# Designing a nanobody against thioredoxin-2

The target is thioredoxin-2 from Ecdysozoa: MVGEVCLIENLEDLTSKLEKAGDKLVVIDFFAIWCGPCKMIGPKVAELAKEMEDVIFLKVDVDECEDVAAQYQISSMPTFVFIKNSKVLESFAGANYDKLKNTIQKHK

The starting nanobody, numbered sequentially along its chain, is: QVQLVESGGALVQPGGSLRLSCAASGFAVSSVPHRWYRQAPGKEREWVAGMSKSGKFTSYEDSVKGRFTISRDDARNTVYLQMNSLKPEDTAVYYCNVDLGREYWGQGTQVTVSS

Co-folded model of the target and the binder:
Amino acid sequence: MVGEVCLIENLEDLTSKLEKAGDKLVVIDFFAIWCGPCKMIGPKVAELAKEMEDVIFLKVDVDECEDVAAQYQISSMPTFVFIKNSKVLESFAGANYDKLKNTIQKHK
Amino acid sequence: QVQLVESGGALVQPGGSLRLSCAASGFAVSSVPHRWYRQAPGKEREWVAGMSKSGKFTSYEDSVKGRFTISRDDARNTVYLQMNSLKPEDTAVYYCNVDLGREYWGQGTQVTVSS
């Protein structure tokens, strides 16, 4: 989990990981394997996970976890959702690496 | 047999609109994600848009966001790409694409945007 981007298996798995995160920032990457921008930014997100061990990085495949995507009202990819203490701080869509980094620094 | 046939490409002026069609046979369009790619002369094929098999999730390349819309008609077994506010840089051959264990491509349809 720390130092890598963890693939979420289902809603129960996500809930468990959010509870175990304590007060650390959690970043969720909602993606799909057919999504071009998701494939481009994925390696950069993995790099951030290695650099920022004080931040928990998760990813959700919207085709495999439609219930999770629905709960967070995801309709486009990639979408990044930022959570602390199990509460959503903000979210944005798009493969904008600079915005991703800045948003993480803002909330961690 | 699996087949994809694109149509609707045309010559249009900047600011114009086109709707491309991708007629599928040999599988249901609702059973697999769909993708649109394009290839300009002398350039590599680039991803443009995609849609999940459920139709609930879409994604677009940044330069076409807000202008292009992927959709489908399950009864006609056809996927569409609505292209609005067309620009000269949208000039390309457009391809639809699916992955059914291997990738299948249509023949492409030419879109030309020029005055």
């Amino acid at each position: 989990m720390v130092g890598e981007v963890c693939l979420i298996e289902n809603l129960e798995d996500l809930t468990s990981k959010l509870e175990k995160a304590g007060d650390k920032l959690v970043v969720i990457d909602f993606f799909a394997i057919w999504c071009g921008p998701c494939k481009m930014i994925g390696p950069k997100v993995a790099e951030l996970a290695k650099e920022m061990e004080d931040v928990i990085f998760l990813k959700v495949d919207v085709d495999e976890c439609e219930d999770v995507a629905a709960q967070y009202q995801i309709s486009s990819m990639p979408t990044f959702v930022f959570i602390k203490n199990s509460k959503v701080l903000e979210s944005f869509a798009g493969a904008n690496y600079d915005k991703l980094k800045n948003t993480i620094q803002k909330h961690k | 047999q699996v087949q994809l046939v694109e149509s609707g490409g045309a010559l249009v002026q900047p600011g114009g609109s086109l709707r491309l069609s991708c007629a599928a046979s040999g599988f249901a369009v609702s059973s697999v994600p769909h993708r649109w790619y394009r290839q300009a002369p002398g350039k590599e094929r680039e991803w443009v848009a995609g849609m999940s098999k459920s139709g609930k999730f879409t994604s677009y390349e940044d330069s076409v966001k807000g202008r292009f819309t992927i959709s489908r008609d399950d009864a006609r077994n056809t996927v569409y790409l609505q292209m609005n506010s067309l620009k000269p840089e949208d000039t390309a051959v457009y391809y639809c694409n699916v992955d059914l264990g291997r990738e299948y491509w249509g023949q492409g349809t030419q879109v030309t945007v020029s005055s």

All structures and binding effects here are computed, so they are plausible estimates and not measurements.

## The CDR2 strand

Q: Is mutating the binder's Lys56 to Tyr and Ser59 to Met a predicted upgrade for binding?

A: No, it is a large predicted downgrade, and the starting design remains the parent sequence. In CDR2, Lys56 only grazes the target's Glu66, while Ser59 rests against target Trp34, Cys35 and Met77 and hydrogen-bonds to the Met77 backbone. The variant cannot be placed reliably, perhaps because Met is too long for that snug site.

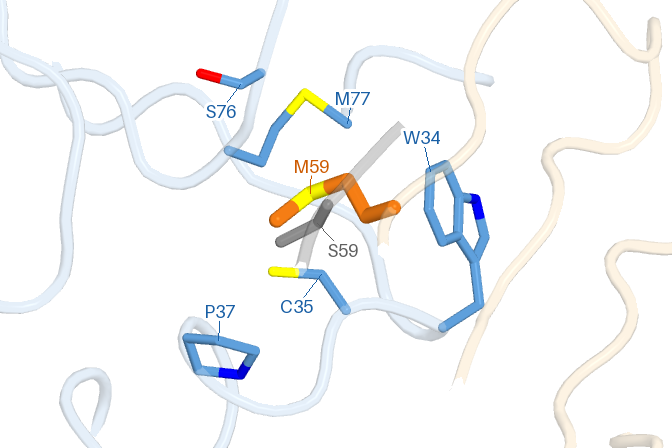
Ser59 to Met near Trp34, Cys35 and Met77, with the old side chain gray, the new one orange and target residues blue. Dashes in these pictures mark polar contacts in a single prediction; some don't hold up in repeat predictions, and the text doesn't count them.

Q: Does mutating Met51 to Val and Thr58 to Phe enhance predicted affinity over the parent sequence?

A: Yes, predicted affinity is enhanced, and both mutations carry forward. Position 51 brushes the target's Trp34 either way. Position 58 keeps its backbone hydrogen bonding to target Ser75 and extends it to Met77. The binder's Lys53 gains a backbone hydrogen bond to target Asp63, though its Phe57 leaves Trp34. Better backbone pairing may explain the gain, but neither mutation is tested alone.

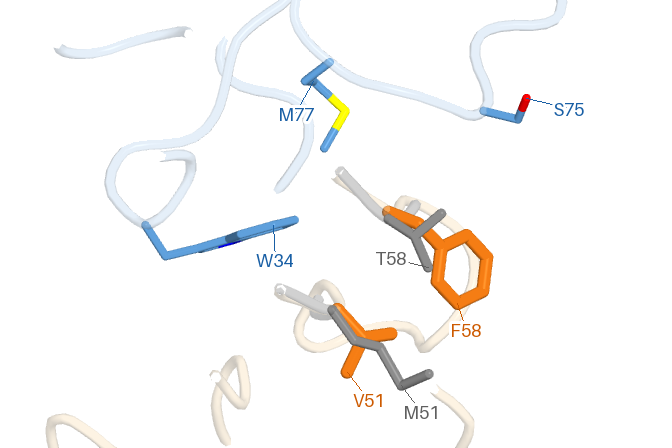
Thr58 to Phe and Met51 to Val, with target Trp34, Ser75 and Met77.

Q: Would Ser52 to Pro with Phe58 to Leu likely compromise the binder's hold?

A: Yes, the predicted hold weakens severely, so neither is kept. In the parent sequence, Ser52 lies against the target's Trp34 and Phe58 pairs with the target backbone. The variant has no dependable binding arrangement. Proline's rigid ring might distort CDR2, and Leu could contribute too.

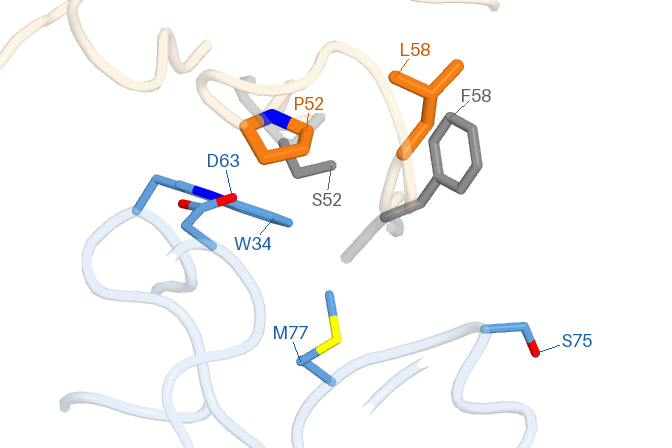
Phe58 to Leu and Ser52 to Pro, with target Trp34, Asp63, Ser75 and Met77.

Q: Is Ser52 to Asn with Ser59 to Gln an expected upgrade?

A: No, it is a steep predicted downgrade and is dropped. Asn52 adds a hydrogen bond to the target's Asp63, and Gln59 keeps the serine's contacts while reaching target Pro37. However, the binder loses the hydrogen bonds from Lys53 to Asp63 and from Phe58 to Ser75. The larger side chains may gain contacts at the expense of backbone fit.

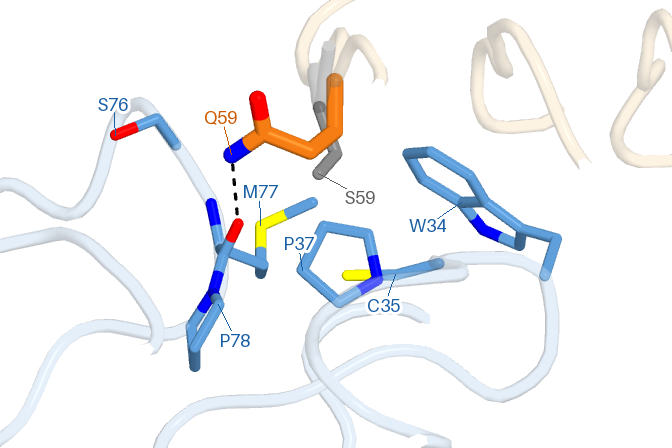
Ser59 to Gln, with target Trp34, Cys35, Pro37 and Met77.

Q: Does the variant with Gly50 to Leu and Phe58 to Leu show enhanced modelled affinity?

A: No, modelled affinity is greatly diminished, and the parent sequence stays. Gly50, at the start of CDR2, lightly touches the target's Trp34, and there may be no room for a side chain. The variant finds no convincing placement, as in the earlier round containing Leu58, so either mutation could be responsible.

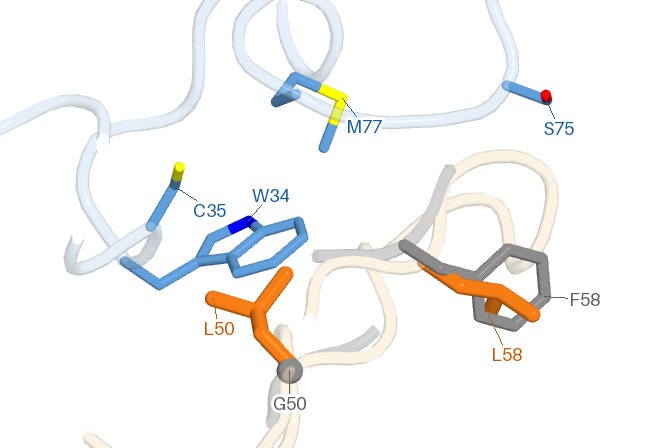
Phe58 to Leu and Gly50 to Leu, overlaid on the parent pose near target Trp34, Cys35, Ser75 and Met77.

## The hydrophobic patch and the Trp34 loop

Q: Would Gly50 to Arg with Phe57 to Arg likely compromise the hold?

A: Yes, the predicted loss is large, and both are discarded. Phe57 covers a mostly hydrophobic target patch of Val62, Ala69, Ile74 and Met77, edged by Glu66. The variant cannot be positioned with confidence. Burying charge there is probably costly, and Arg50 may also crowd the target's Trp34.

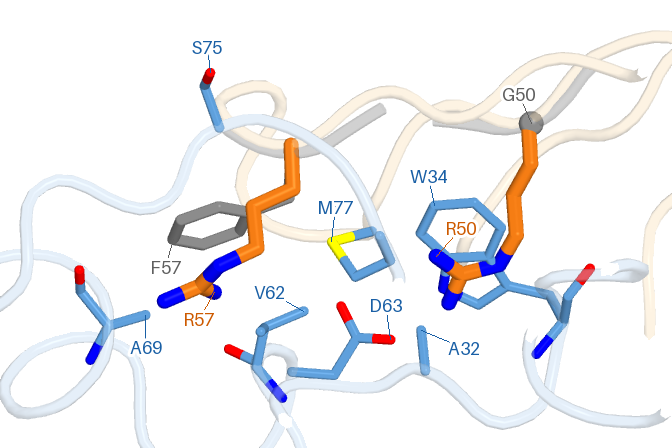
Phe57 to Arg and Gly50 to Arg, overlaid on the parent pose near target Trp34, Val62, Ala69 and Met77.

Q: Is Ser54 to Pro with Phe57 to Leu a predicted upgrade?

A: No, it is a major predicted downgrade, leaving the parent sequence unchanged. Pro54 presses closer to the target's Glu66 than serine does. Leu57 still meets target Val62, Ile74 and Met77 and adds Ser75, but gives up Glu66 and Ala69. Altered fit or a stiffer loop could be at fault, and the contacts do not settle which.

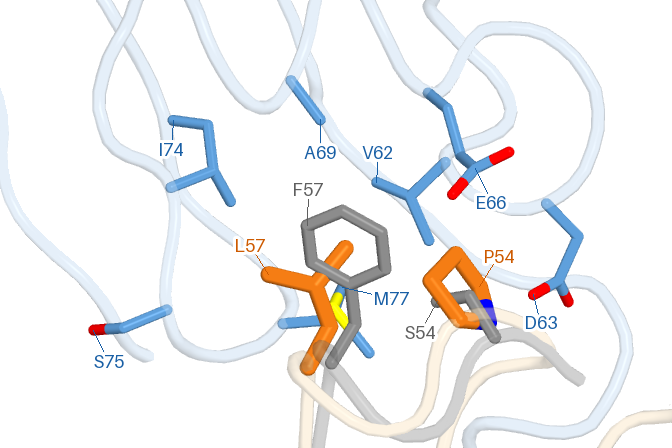
Phe57 to Leu and Ser54 to Pro, with target Val62, Glu66, Ala69, Ile74 and Met77.

Q: Does mutating Pro33 to Ala and Ser59 to Val enhance expected affinity?

A: Yes, expected affinity rises, and this variant becomes the parent sequence. Ala33, in CDR1, still lies against the target's Trp34. Val59 gives up the hydrogen bond to target Met77 but adds contact with Pro37. The binder's Phe57 regains Trp34, Phe58 trades its Met77 backbone bond for one to target Ser76, and Lys53 releases target Asp63. Compact, nonpolar valine plausibly suits this site, though Ala33 may account for the gain.

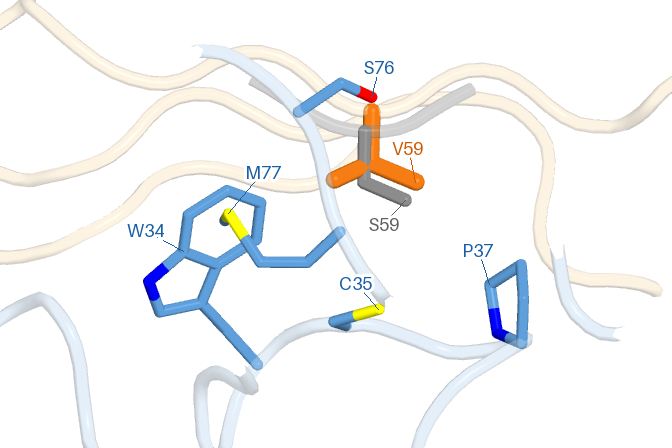
Ser59 to Val, with target Trp34, Cys35, Pro37 and Met77.

Q: Would Val51 to Met with Phe57 to Lys likely compromise the hold?

A: Yes, the modelled hold suffers badly, and neither mutation stays. Val51 only skims the target's Trp34, whereas Phe57 fills the hydrophobic patch. No reliable complex emerges. As with Arg, charge at position 57 is the likelier cause.

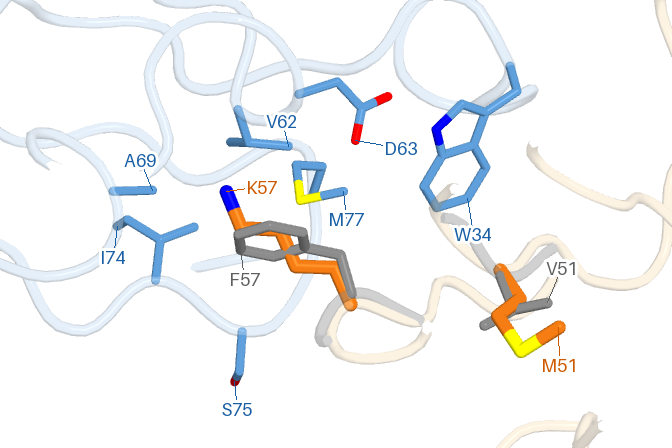
Phe57 to Lys and Val51 to Met, overlaid on the parent pose near target Trp34, Val62, Ile74 and Met77.

Q: Is Phe57 to Val with Val59 to Ser an expected upgrade?

A: Yes, it is a predicted upgrade, and both enter the parent sequence. Val57 gives up the target's Trp34 and Ala69 but nestles among Val62, Ile74, Ser75, Ser76 and Met77. Ser59 restores its hydrogen bond to the Met77 backbone. The binder's Lys53 regains target Asp63 and forms a salt bridge with target Glu66. A smaller hydrophobic residue may let CDR2 settle better, although the mutations' effects cannot be separated.

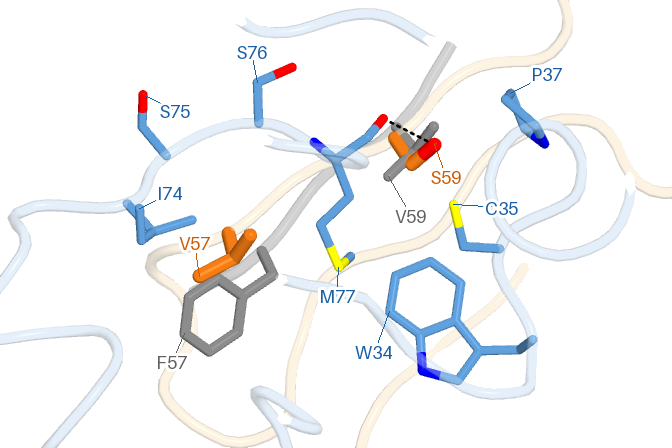
Phe57 to Val and Val59 to Ser, with target Trp34, Cys35, Ile74, Ser75 and Met77.

## The acidic edge and its neighbors

Q: Does the variant with Lys56 to Arg and Val57 to Glu show enhanced predicted affinity?

A: No, predicted affinity falls sharply, so the parent sequence stands. Arg56 loses lysine's faint contact with the target. Glu57 reaches target Trp34 but leaves Val62, Ile74 and Ser76, and the binder's Lys53 loses its salt bridge. A carboxylate probably sits poorly on a nonpolar patch close to the target's Asp63 and Glu66.

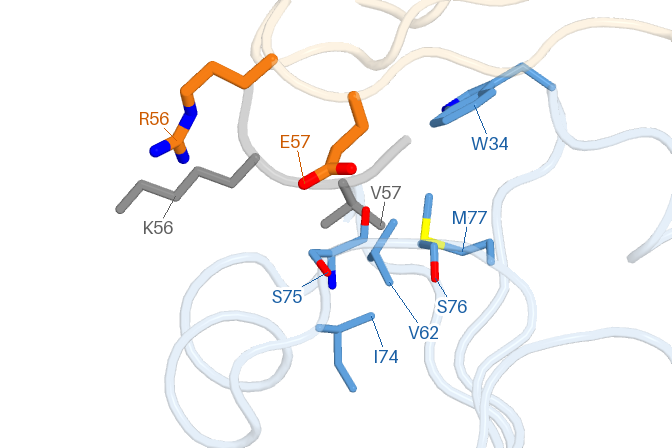
Val57 to Glu and Lys56 to Arg, with target Trp34, Val62, Ile74 and Met77.

Q: Would Val51 to Pro with Ser54 to Leu likely compromise the hold?

A: Yes, a much weaker hold is predicted, and both are dropped. Pro51 still grazes the target's Trp34, and Leu54 adds a backbone hydrogen bond to target Glu66. But the binder shifts, and its framework Trp47 loses a hydrogen bond to the Trp34 backbone and contact with target Gly36. The local gain apparently fails to offset that displacement.

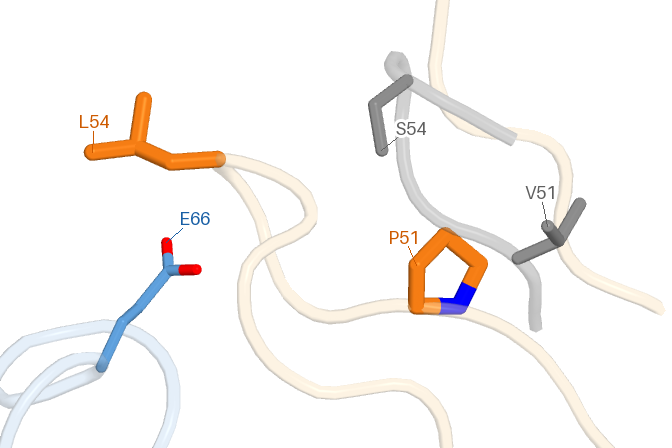
Ser54 to Leu and Val51 to Pro, with the old binder overlaid on the new pose near target Glu66.

Q: Is Ser52 to Asn with Phe58 to Tyr a predicted upgrade?

A: No, it is a large predicted downgrade and is not kept. Ser52 now sits loosely beside the target's Trp34, Val62 and Asp63, while Phe58 pairs with its backbone. The variant's placement is uncertain. Asn52 features in an earlier loss too, suggesting limited room, but Tyr58 is not cleared.

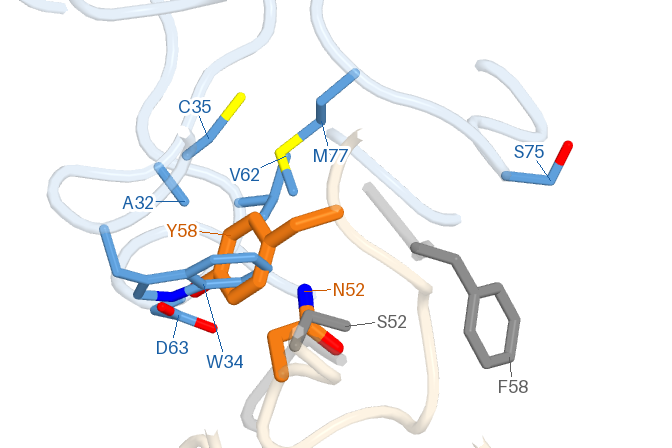
Phe58 to Tyr and Ser52 to Asn, overlaid on the parent pose near target Trp34, Asp63, Ser75 and Met77.

Q: Does mutating Ser54 to Tyr and Phe58 to Glu enhance computed affinity?

A: No, computed affinity is much diminished, and neither carries forward. Tyr54 still touches the target's Glu66, and Glu58 preserves the backbone pairing with target Ser75 and Met77. The binder's Lys53, however, loses its salt bridge to Glu66, possibly displaced by the neighboring tyrosine.

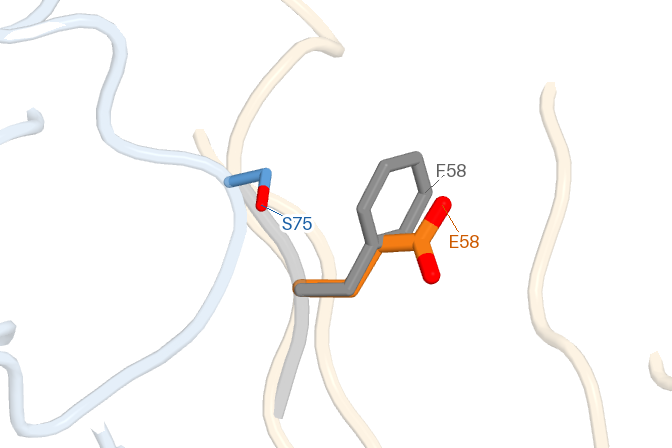
Phe58 to Glu beside target Ser75.

Q: Would Val57 to Arg with Phe58 to Thr likely compromise the hold?

A: Yes, the expected hold is far weaker, so both are discarded. Arg57 forms salt bridges with the target's Asp63 and Glu66 but keeps only Val62 of the patch. Thr58 has no lasting target contact, and the binder's Lys53 loses Glu66. The new charge pairs seem a poor exchange for hydrophobic burial and backbone pairing.

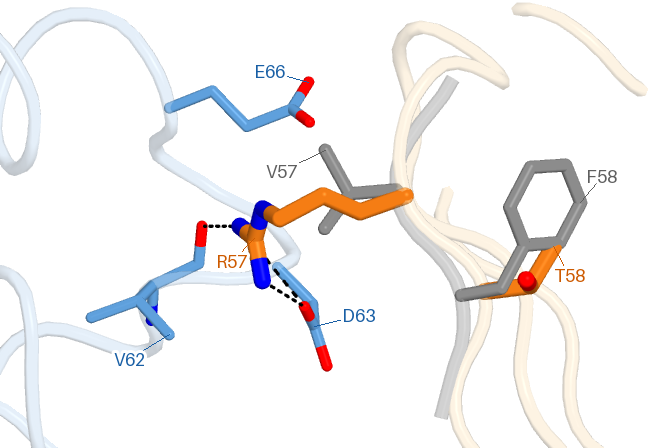
Val57 to Arg and Phe58 to Thr, with the old binder overlaid on the new pose near target Val62, Asp63 and Glu66.

Q: Is Val51 to Met with Lys56 to Arg an expected upgrade?

A: No, it is a predicted downgrade, though a milder one, and the parent sequence stays. Met51 brushes the target's Trp34 as valine does. Arg56 skims target Ile74 and Ser75 as lysine does, and also Ala70. These faint contacts do not explain the loss.

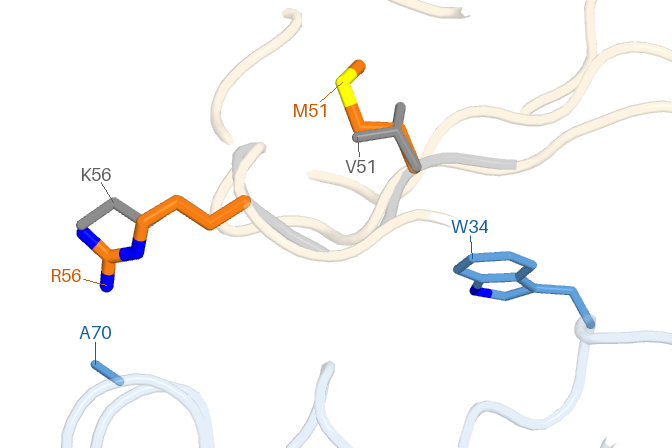
Lys56 to Arg and Val51 to Met, with target Trp34 and Ala70.

Q: Does the variant with Val57 to Leu and Asp99 to Lys show enhanced predicted affinity?

A: No, predicted affinity is greatly diminished, and neither is kept. Position 99, in CDR3, makes no consistent target contact either way. Leu57 retains most of the patch but loses target Ser76, and the binder's Lys53 loses its salt bridge to target Glu66. Both rounds with Leu57 fare poorly, hinting that shape matters as well as hydrophobicity, though neither isolates it.

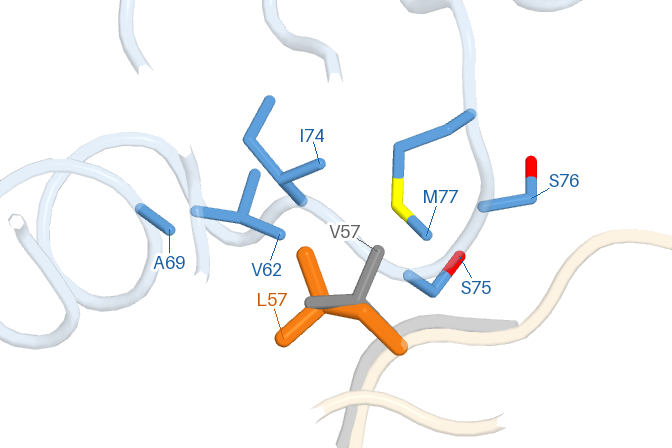
Val57 to Leu, with target Val62, Ile74, Ser75, Ser76 and Met77.

## The whole interface

The best design has Ala33, Val51, Val57 and Phe58 in place of the starting residues. It is predicted to bind far better than the start, with a confidently modelled interface.

Its sequence is: QVQLVESGGALVQPGGSLRLSCAASGFAVSSVAHRWYRQAPGKEREWVAGVSKSGKVFSYEDSVKGRFTISRDDARNTVYLQMNSLKPEDTAVYYCNVDLGREYWGQGTQVTVSS

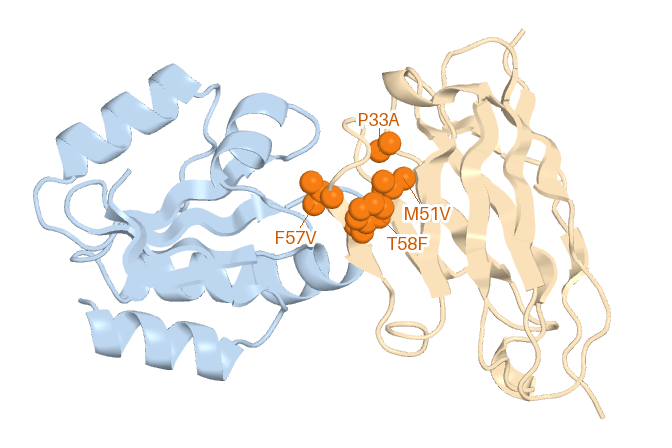
The final complex, with the target pale blue, the binder pale orange and side chains that differ from the start as orange spheres.

The predictions favor a binder that surrounds the target's Trp34 loop with Ala33, Arg35 and aromatic Trp47. In CDR2, they favor compact, hydrophobic Val57 against target Val62, Ile74 and Met77, and Phe58 pairing through its backbone with target Ser75 and Met77. Position 59 is best kept small, as Ser or Val, while positively charged Lys53 complements the target's Glu66.

Because mutations come in pairs, the warnings are inferences. The predictions disfavor charge or Leu at binder position 57, replacing Phe58, long side chains at 59, proline at 51, 52 or 54, and enlarging Gly50, Ser52 or Ser54. New polar contacts appear to be of little help when they cost backbone pairing or hydrophobic fit.